An arginine on one of the target's helices, with more arginines and lysines for company, is the landmark of this binding site. The target is a CRM domain-containing protein from Gammaproteobacteria, and its site also includes strand isoleucines and a pair of neighbouring histidines.

Target sequence: MPLSTQDIKRLRRIGHHLKPVLIFGDKGLSDNFVEELNLRLEDHELIKVKVNAETRDERAAIVQALTEKGSAELIQRIGNIALLYRPAQQPNAKLSNILRYQNA

The starting design is a 90-residue minibinder: MEKLVRMFLNREGAREYVEENGGDLDYIDDVLKKYSDEELKEAIKAAISNYPEFGESDLEIMENGTESQKVDLIEIVAYYMYVQLEEEEQ

Co-folded model of the target and the binder:
Amino acid sequence: MPLSTQDIKRLRRIGHHLKPVLIFGDKGLSDNFVEELNLRLEDHELIKVKVNAETRDERAAIVQALTEKGSAELIQRIGNIALLYRPAQQPNAKLSNILRYQNA
Amino acid sequence: MEKLVRMFLNREGAREYVEENGGDLDYIDDVLKKYSDEELKEAIKAAISNYPEFGESDLEIMENGTESQKVDLIEIVAYYMYVQLEEEEQ
């Protein structure tokens, strides 16, 4: 089902206390980075990515590429932080930020 | 930290800087409108202490970062000051 406004607000609230698990930097959008992105999304479902870029246009392109490569929804972008969401195929209660913080 | 605080205390300066560099003014206007100078100092400290995006290297952005990086940091800090405002008003 599509995300409701209420769902998005809840995801943002959970996100406020998450540490970035990935930092995009000089090495670019390598196969290894994309593999890690997809593993983190499956593990945690909701993740922050810190996107280091020289310009705001470059950052926007990188954020778009991350949503495509991760098959994820962009829930929020503030500065160089992108909050990405992808429901896991098999959610893990120990790793999922959705399940760990259900009452956020 | 001191440069970041000084930027916000120079209210129109912070707003102009973000605007000139293509940044998002949504949260900056709200926090500048709501906080006195002393409240701004405490809100900035609280945002940095309480939210996990911030490390010591991020604060060095105000010294050594590009204009885009500085605007990004200002936007993040403003956003979390805004979040704290909304949580206090509930």

All structures and outcomes here are computed rather than measured, with each effect judged by comparing how predicted interfaces score. Each candidate is made from the current lead, the best design so far. The binder meets the landmark, target Arg56, and much of the site through its helix 6.

## Candidate 1: L73I

Q: What does L73I, a change of branching in helix 6, do?

A: Predicted binding is essentially unchanged. Neither leucine nor isoleucine keeps a steady contact with the target, which probably explains the indifference. The starting design remains the current lead.

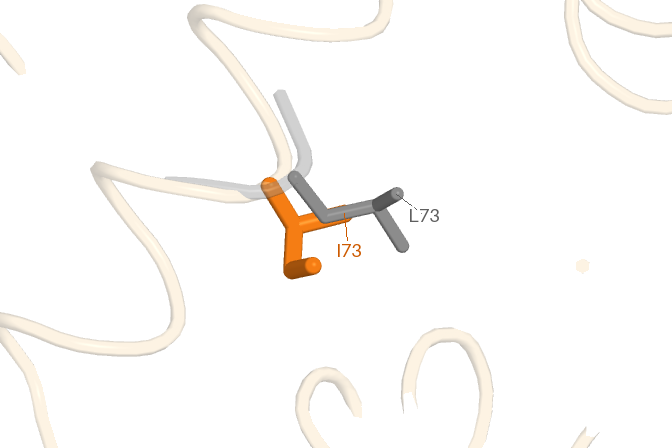
L73I, with the old side chain gray and the new one orange; target residues, blue in close-ups, are too distant to appear here. The close-ups each come from a single predicted structure, whose polar contacts are dashed; some don't hold up in repeat predictions, and the text doesn't count them.

## Candidate 2: Y51I

Q: How does Y51I, which removes an aromatic ring from a binder loop, fare?

A: It scores about level and is not kept. In this comparison, neither Tyr51 nor its replacement engages the target consistently.

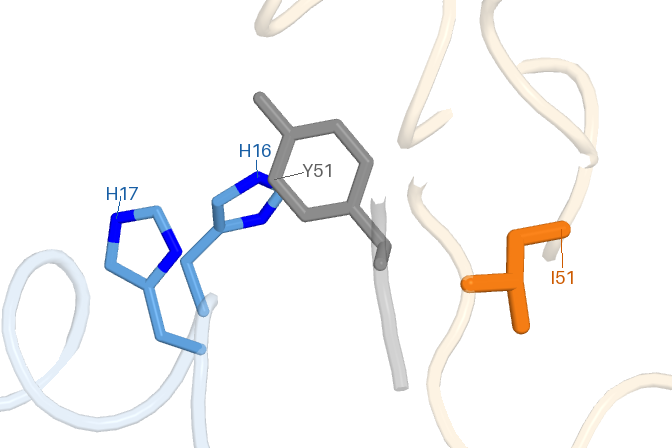
Y51I beside target His16 and His17.

## Candidate 3: I76L

Q: What happens with I76L in helix 6?

A: The predicted effect is positive. Binder Ile76 rests against target Ile78 and Gly79, whereas Leu76 lies against target Ile78 and Ile81. Leucine branches farther from the backbone, which may fit this hydrophobic patch better. Binder Gln69 also gains a hydrogen bond to the backbone of target Ala53. This becomes the current lead.

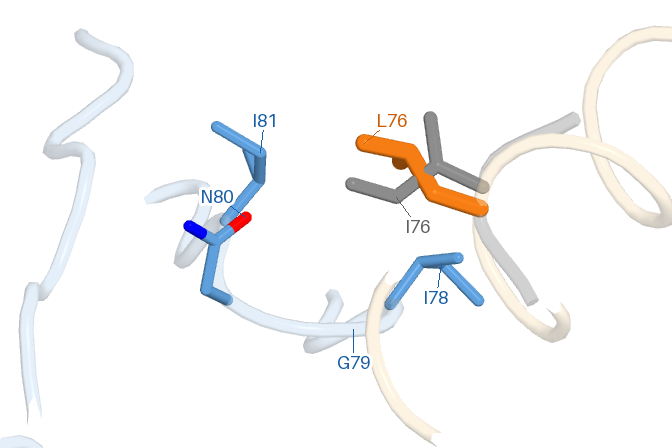
I76L with target Ile78, Gly79, Asn80 and Ile81.

## Candidate 4: S68D and Y82R

Q: What comes of adding charges to helix 6 through S68D and Y82R?

A: Predicted binding is stronger, and both mutations are carried forward. Like the serine before it, binder Asp68 sits against target Thr55 and Arg56 and hydrogen-bonds to the latter's backbone, but its carboxylate adds a salt bridge to Arg56. Binder position 82 has no steady contact either way. S68D is thus the likelier cause, though no candidate isolates it.

The neighbourhood rearranges too. Binder Asp72 and Glu75 give up their salt bridges to target Arg56. In the binder's helix 2, Glu20 now leans on and salt-bridges that arginine, while Asn21 hydrogen-bonds to target Arg59.

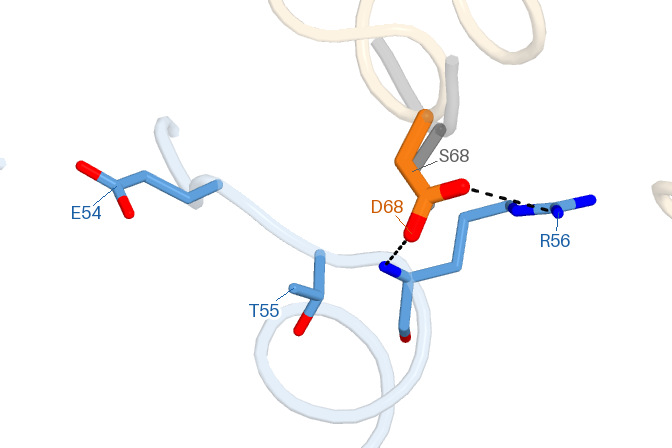
S68D with target Glu54, Thr55 and Arg56.

## Candidate 5: Q69Y and D72E

Q: How do Q69Y and D72E, both larger side chains in helix 6, compare?

A: The candidate is far inferior by the score and is dropped. In the current lead, Gln69 bonds to the backbone of target Ala53, and Asp72 pairs with target Arg59 while nestling against Gly79 and Asn80. Extra bulk may crowd these target loops, but the mutant cannot be placed reliably, so neither its contacts nor the responsible mutation can be identified.

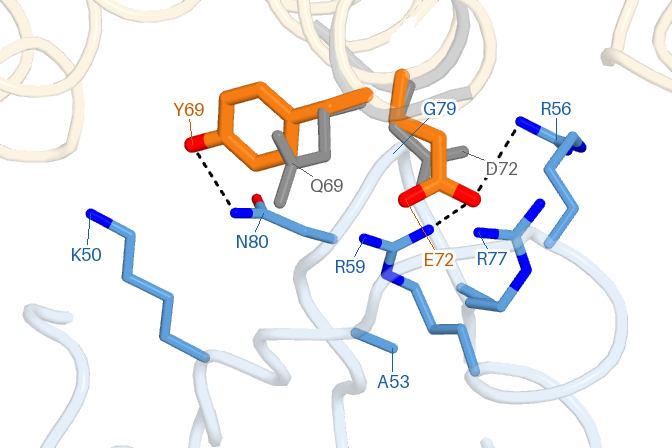
Q69Y and D72E amid target residues including Ala53, Arg59, Gly79 and Asn80.

## Candidate 6: Y79N

Q: What does Y79N in helix 6 change?

A: Predicted binding becomes much weaker, so the tyrosine stays. Binder Tyr79 lies across target His16, Gln76 and Ile78, hydrogen-bonding to the histidine and glutamine. Asparagine retains only the Ile78 contact, probably because it lacks the ring's reach and surface. The helix 2 contacts of Glu20 and Asn21 also disappear, and gains elsewhere, including a salt bridge from binder Asp72 to target Arg56, do not compensate.

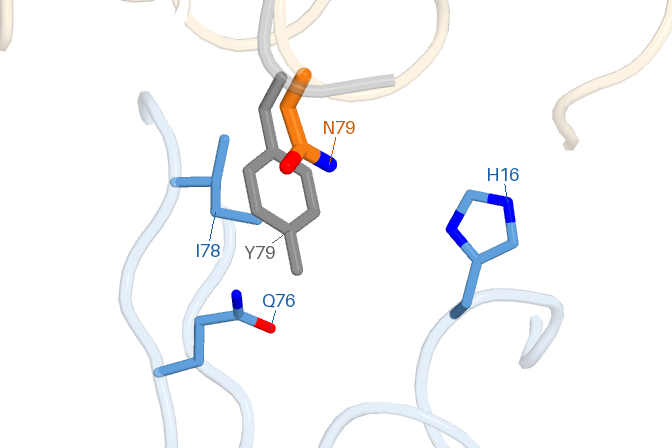
Y79N with target His16, Gln76 and Ile78.

## Candidate 7: P52E and D72I

Q: What if P52E in a loop accompanies D72I in helix 6?

A: The predicted effect is strongly negative, and neither is kept. Binder Pro52 fits against target His17 and Lys19, while glutamate only grazes Lys19. Binder Ile72 touches target Arg59, Gly79 and Asn80 but cannot form aspartate's salt bridge. Binder Glu75 regains its pairing with target Arg56, and the helix 2 contacts go. Lost loop packing and lost charge pairing could each contribute.

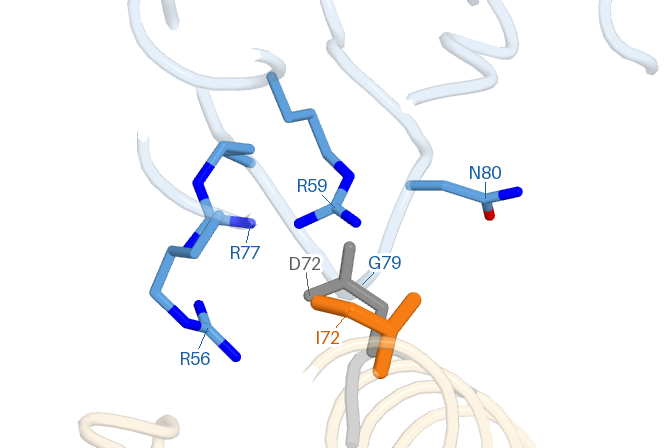
D72I with target Arg56, Arg59, Arg77, Gly79 and Asn80.

## Candidate 8: P52L and D68R

Q: How does the loop mutation P52L fare alongside D68R in helix 6?

A: It is far inferior by the score and is set aside. The prediction finds no dependable binding arrangement. Replacing binder Asp68 with arginine would put a positive charge beside target Arg56, so repulsion is plausible. However, losing the rigid proline that meets target His17 and Lys19 may matter as well.

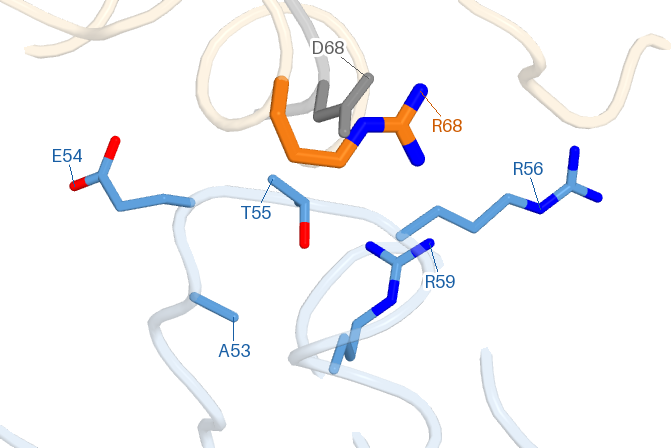
D68R with target Ala53, Glu54, Thr55, Arg56 and Arg59.

## Candidate 9: D72N

Q: What does D72N, an amide in place of an acid in helix 6, do?

A: Predicted binding is much weaker, and Asp72 stays. Asparagine hydrogen-bonds to target Arg56 and Arg59 and still touches Gly79, but the Arg59 salt bridge and Asn80 packing are gone. The helix 2 contacts give way to a backbone hydrogen bond from binder Gly22 to target Arg56. Since the side chain hardly changes size, the negative charge appears to be what counts.

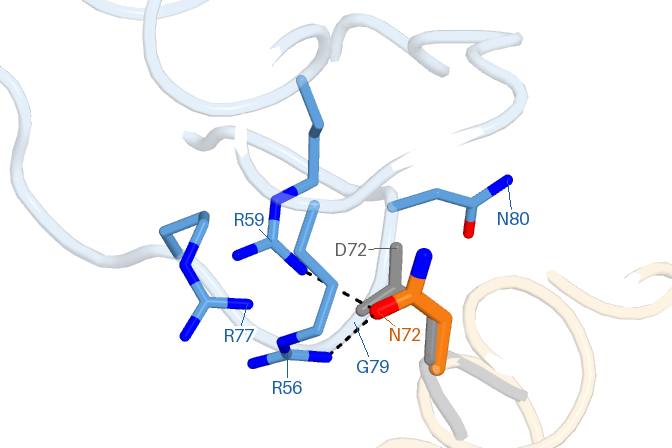
D72N with target Arg56, Arg59, Arg77, Gly79 and Asn80.

## Candidate 10: E87S

Q: What about E87S, near the end of helix 6?

A: The predicted effect is negative, so it is not adopted. Binder Glu87 only brushes target His16 and His17, and serine has no lasting contact. The distant helix 2 contacts are also lost. The local contacts explain little, though reduced attraction to a basic surface is possible.

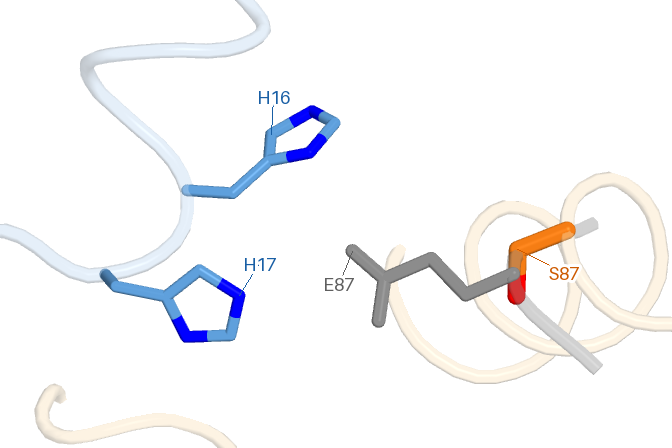
E87S beside target His16 and His17.

## Candidate 11: E75R

Q: How does the design respond to E75R in helix 6?

A: It is far inferior to the current lead by the score. Binder Glu75 salt-bridges target Arg77, lies against Ile78 and accepts a hydrogen bond from the Gly79 backbone. Arginine would probably repel Arg77, although the modelled complex is too uncertain to show new contacts.

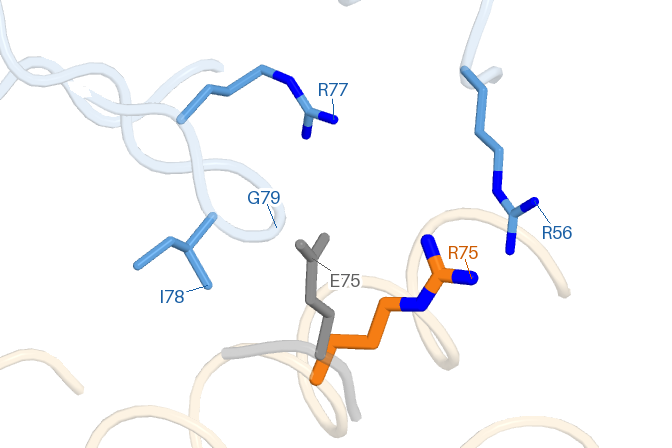
E75R with target Arg56, Arg77, Ile78 and Gly79.

## Candidate 12: E75A

Q: And E75A, a small, neutral side chain at the same position?

A: Predicted binding is weaker than for the current lead. Alanine merely skims target Ile78 and Gly79, without the salt bridge or backbone hydrogen bond. Binder Glu20, Asn21 and Thr66 lose contacts too. With no positive charge introduced, this suggests that glutamate's own interactions are valuable.

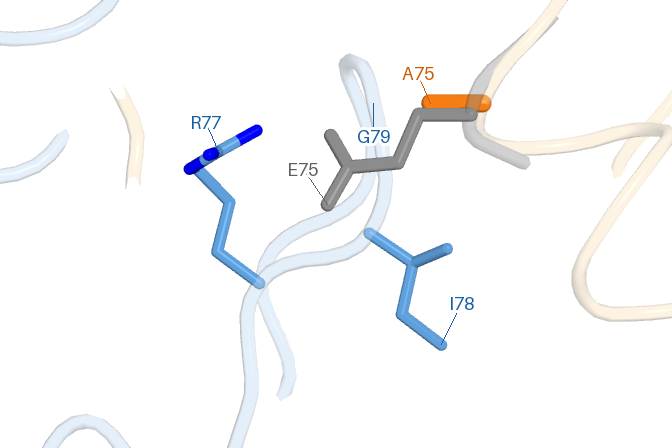
E75A with target Arg77, Ile78 and Gly79.

## Candidate 13: E75V

Q: What does the branched side chain of E75V bring?

A: A large negative predicted effect, which leaves Glu75 in place. Like alanine, valine makes only glancing contact with target Ile78 and Gly79. The binder also shifts on the target and sheds its helix 2 contacts. Branching close to the backbone is awkward in a helix and may compound the loss of glutamate's polar bonds.

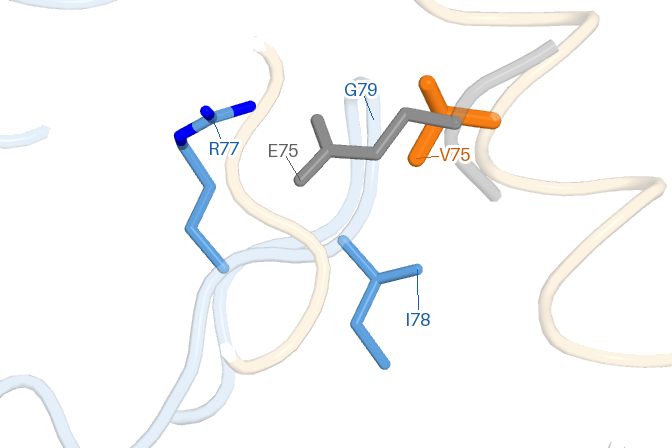
E75V with target Arg77, Ile78 and Gly79.

## Candidate 14: Y79N and E87G

Q: What happens when Y79N is combined with E87G in helix 6?

A: Predicted binding is much weaker, and the pair is discarded. Binder Asn79 again keeps target Ile78 but loses His16 and Gln76, while Gly87 gives up glutamate's faint touch on the histidines. The existing helix 2 contacts vanish, though binder Asn21 gains a backbone bond to target Arg56. Y79N alone already produces a large drop, so the share due to E87G is unclear.

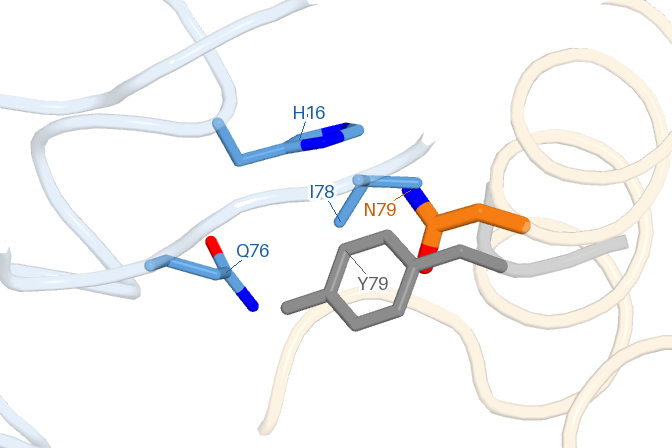
Y79N beside target His16, Gln76 and Ile78.

## Candidate 15: E53W

Q: How does E53W, in the binder loop beside Pro52, fare?

A: By the score it is inferior, and it is not kept. Binder Glu53 sits against target Lys48 and Ile81, salt-bridges Lys48 and uses its backbone to hydrogen-bond to Lys50. Tryptophan trades all of this for contact with target Pro20, and helix 2 changes its contacts as in the previous candidate. The bulky ring may keep the loop from seating closely.

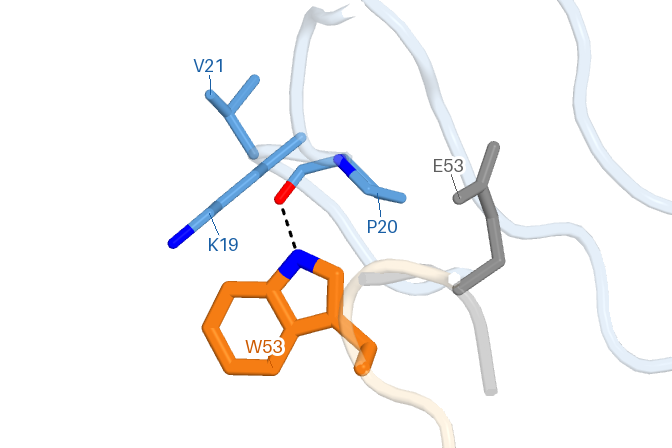
E53W, with the old binder laid onto the new pose, near target Lys19, Pro20 and Val21.

## Candidate 16: E53A

Q: What does E53A do at that same loop position?

A: Predicted binding is much stronger, making this the current lead. Binder Ala53 keeps the backbone hydrogen bond to target Lys50 but loses glutamate's packing and its salt bridge to Lys48. The contacts alone do not explain the gain. One inference consistent with glutamate, tryptophan and alanine is that space is tight here, and a small side chain lets the loop settle.

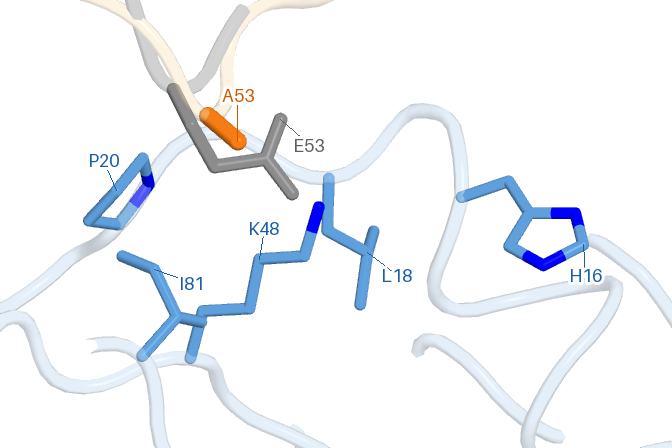
E53A with target His16, Leu18, Pro20, Lys48 and Ile81.

## What this target wants

The best design overall is candidate 16, which carries E53A, S68D, I76L and Y82R. It is far superior to the start by the score, and its interface is predicted with confidence.

Final sequence: MEKLVRMFLNREGAREYVEENGGDLDYIDDVLKKYSDEELKEAIKAAISNYPAFGESDLEIMENGTEDQKVDLIELVAYYMRVQLEEEEQ

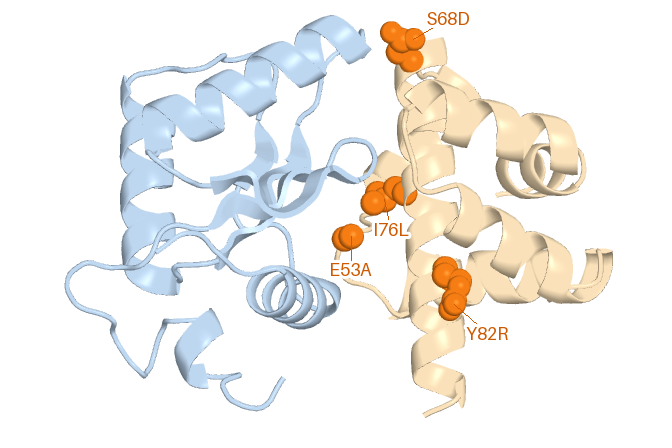
The final complex, with the target pale blue, the binder pale orange and side chains that differ from the start as orange spheres.

The predictions favor acidic side chains facing the target's arginines: binder Asp68 at Arg56, Asp72 at Arg59 and Glu75 at Arg77, supported by Glu20 and Asn21 from helix 2. Single mutations make the clearest case for Asp72 and Glu75.

Farther along helix 6, they favor leucine at binder position 76 against target Ile78 and Ile81, and tyrosine at 79 reaching target His16 and Gln76. Binder Tyr80 and Val83 also meet target His16 but are untested, and glutamate is preferred to serine at 87. In the binder loop, the favored arrangement is a small alanine at 53, its backbone bonded to target Lys50, beside Pro52, which is never varied alone.

The changes to avoid, by these predictions, are positive charges facing the arginines, neutral replacements at binder positions 72 and 75, a short side chain at 79 and a bulky one at 53.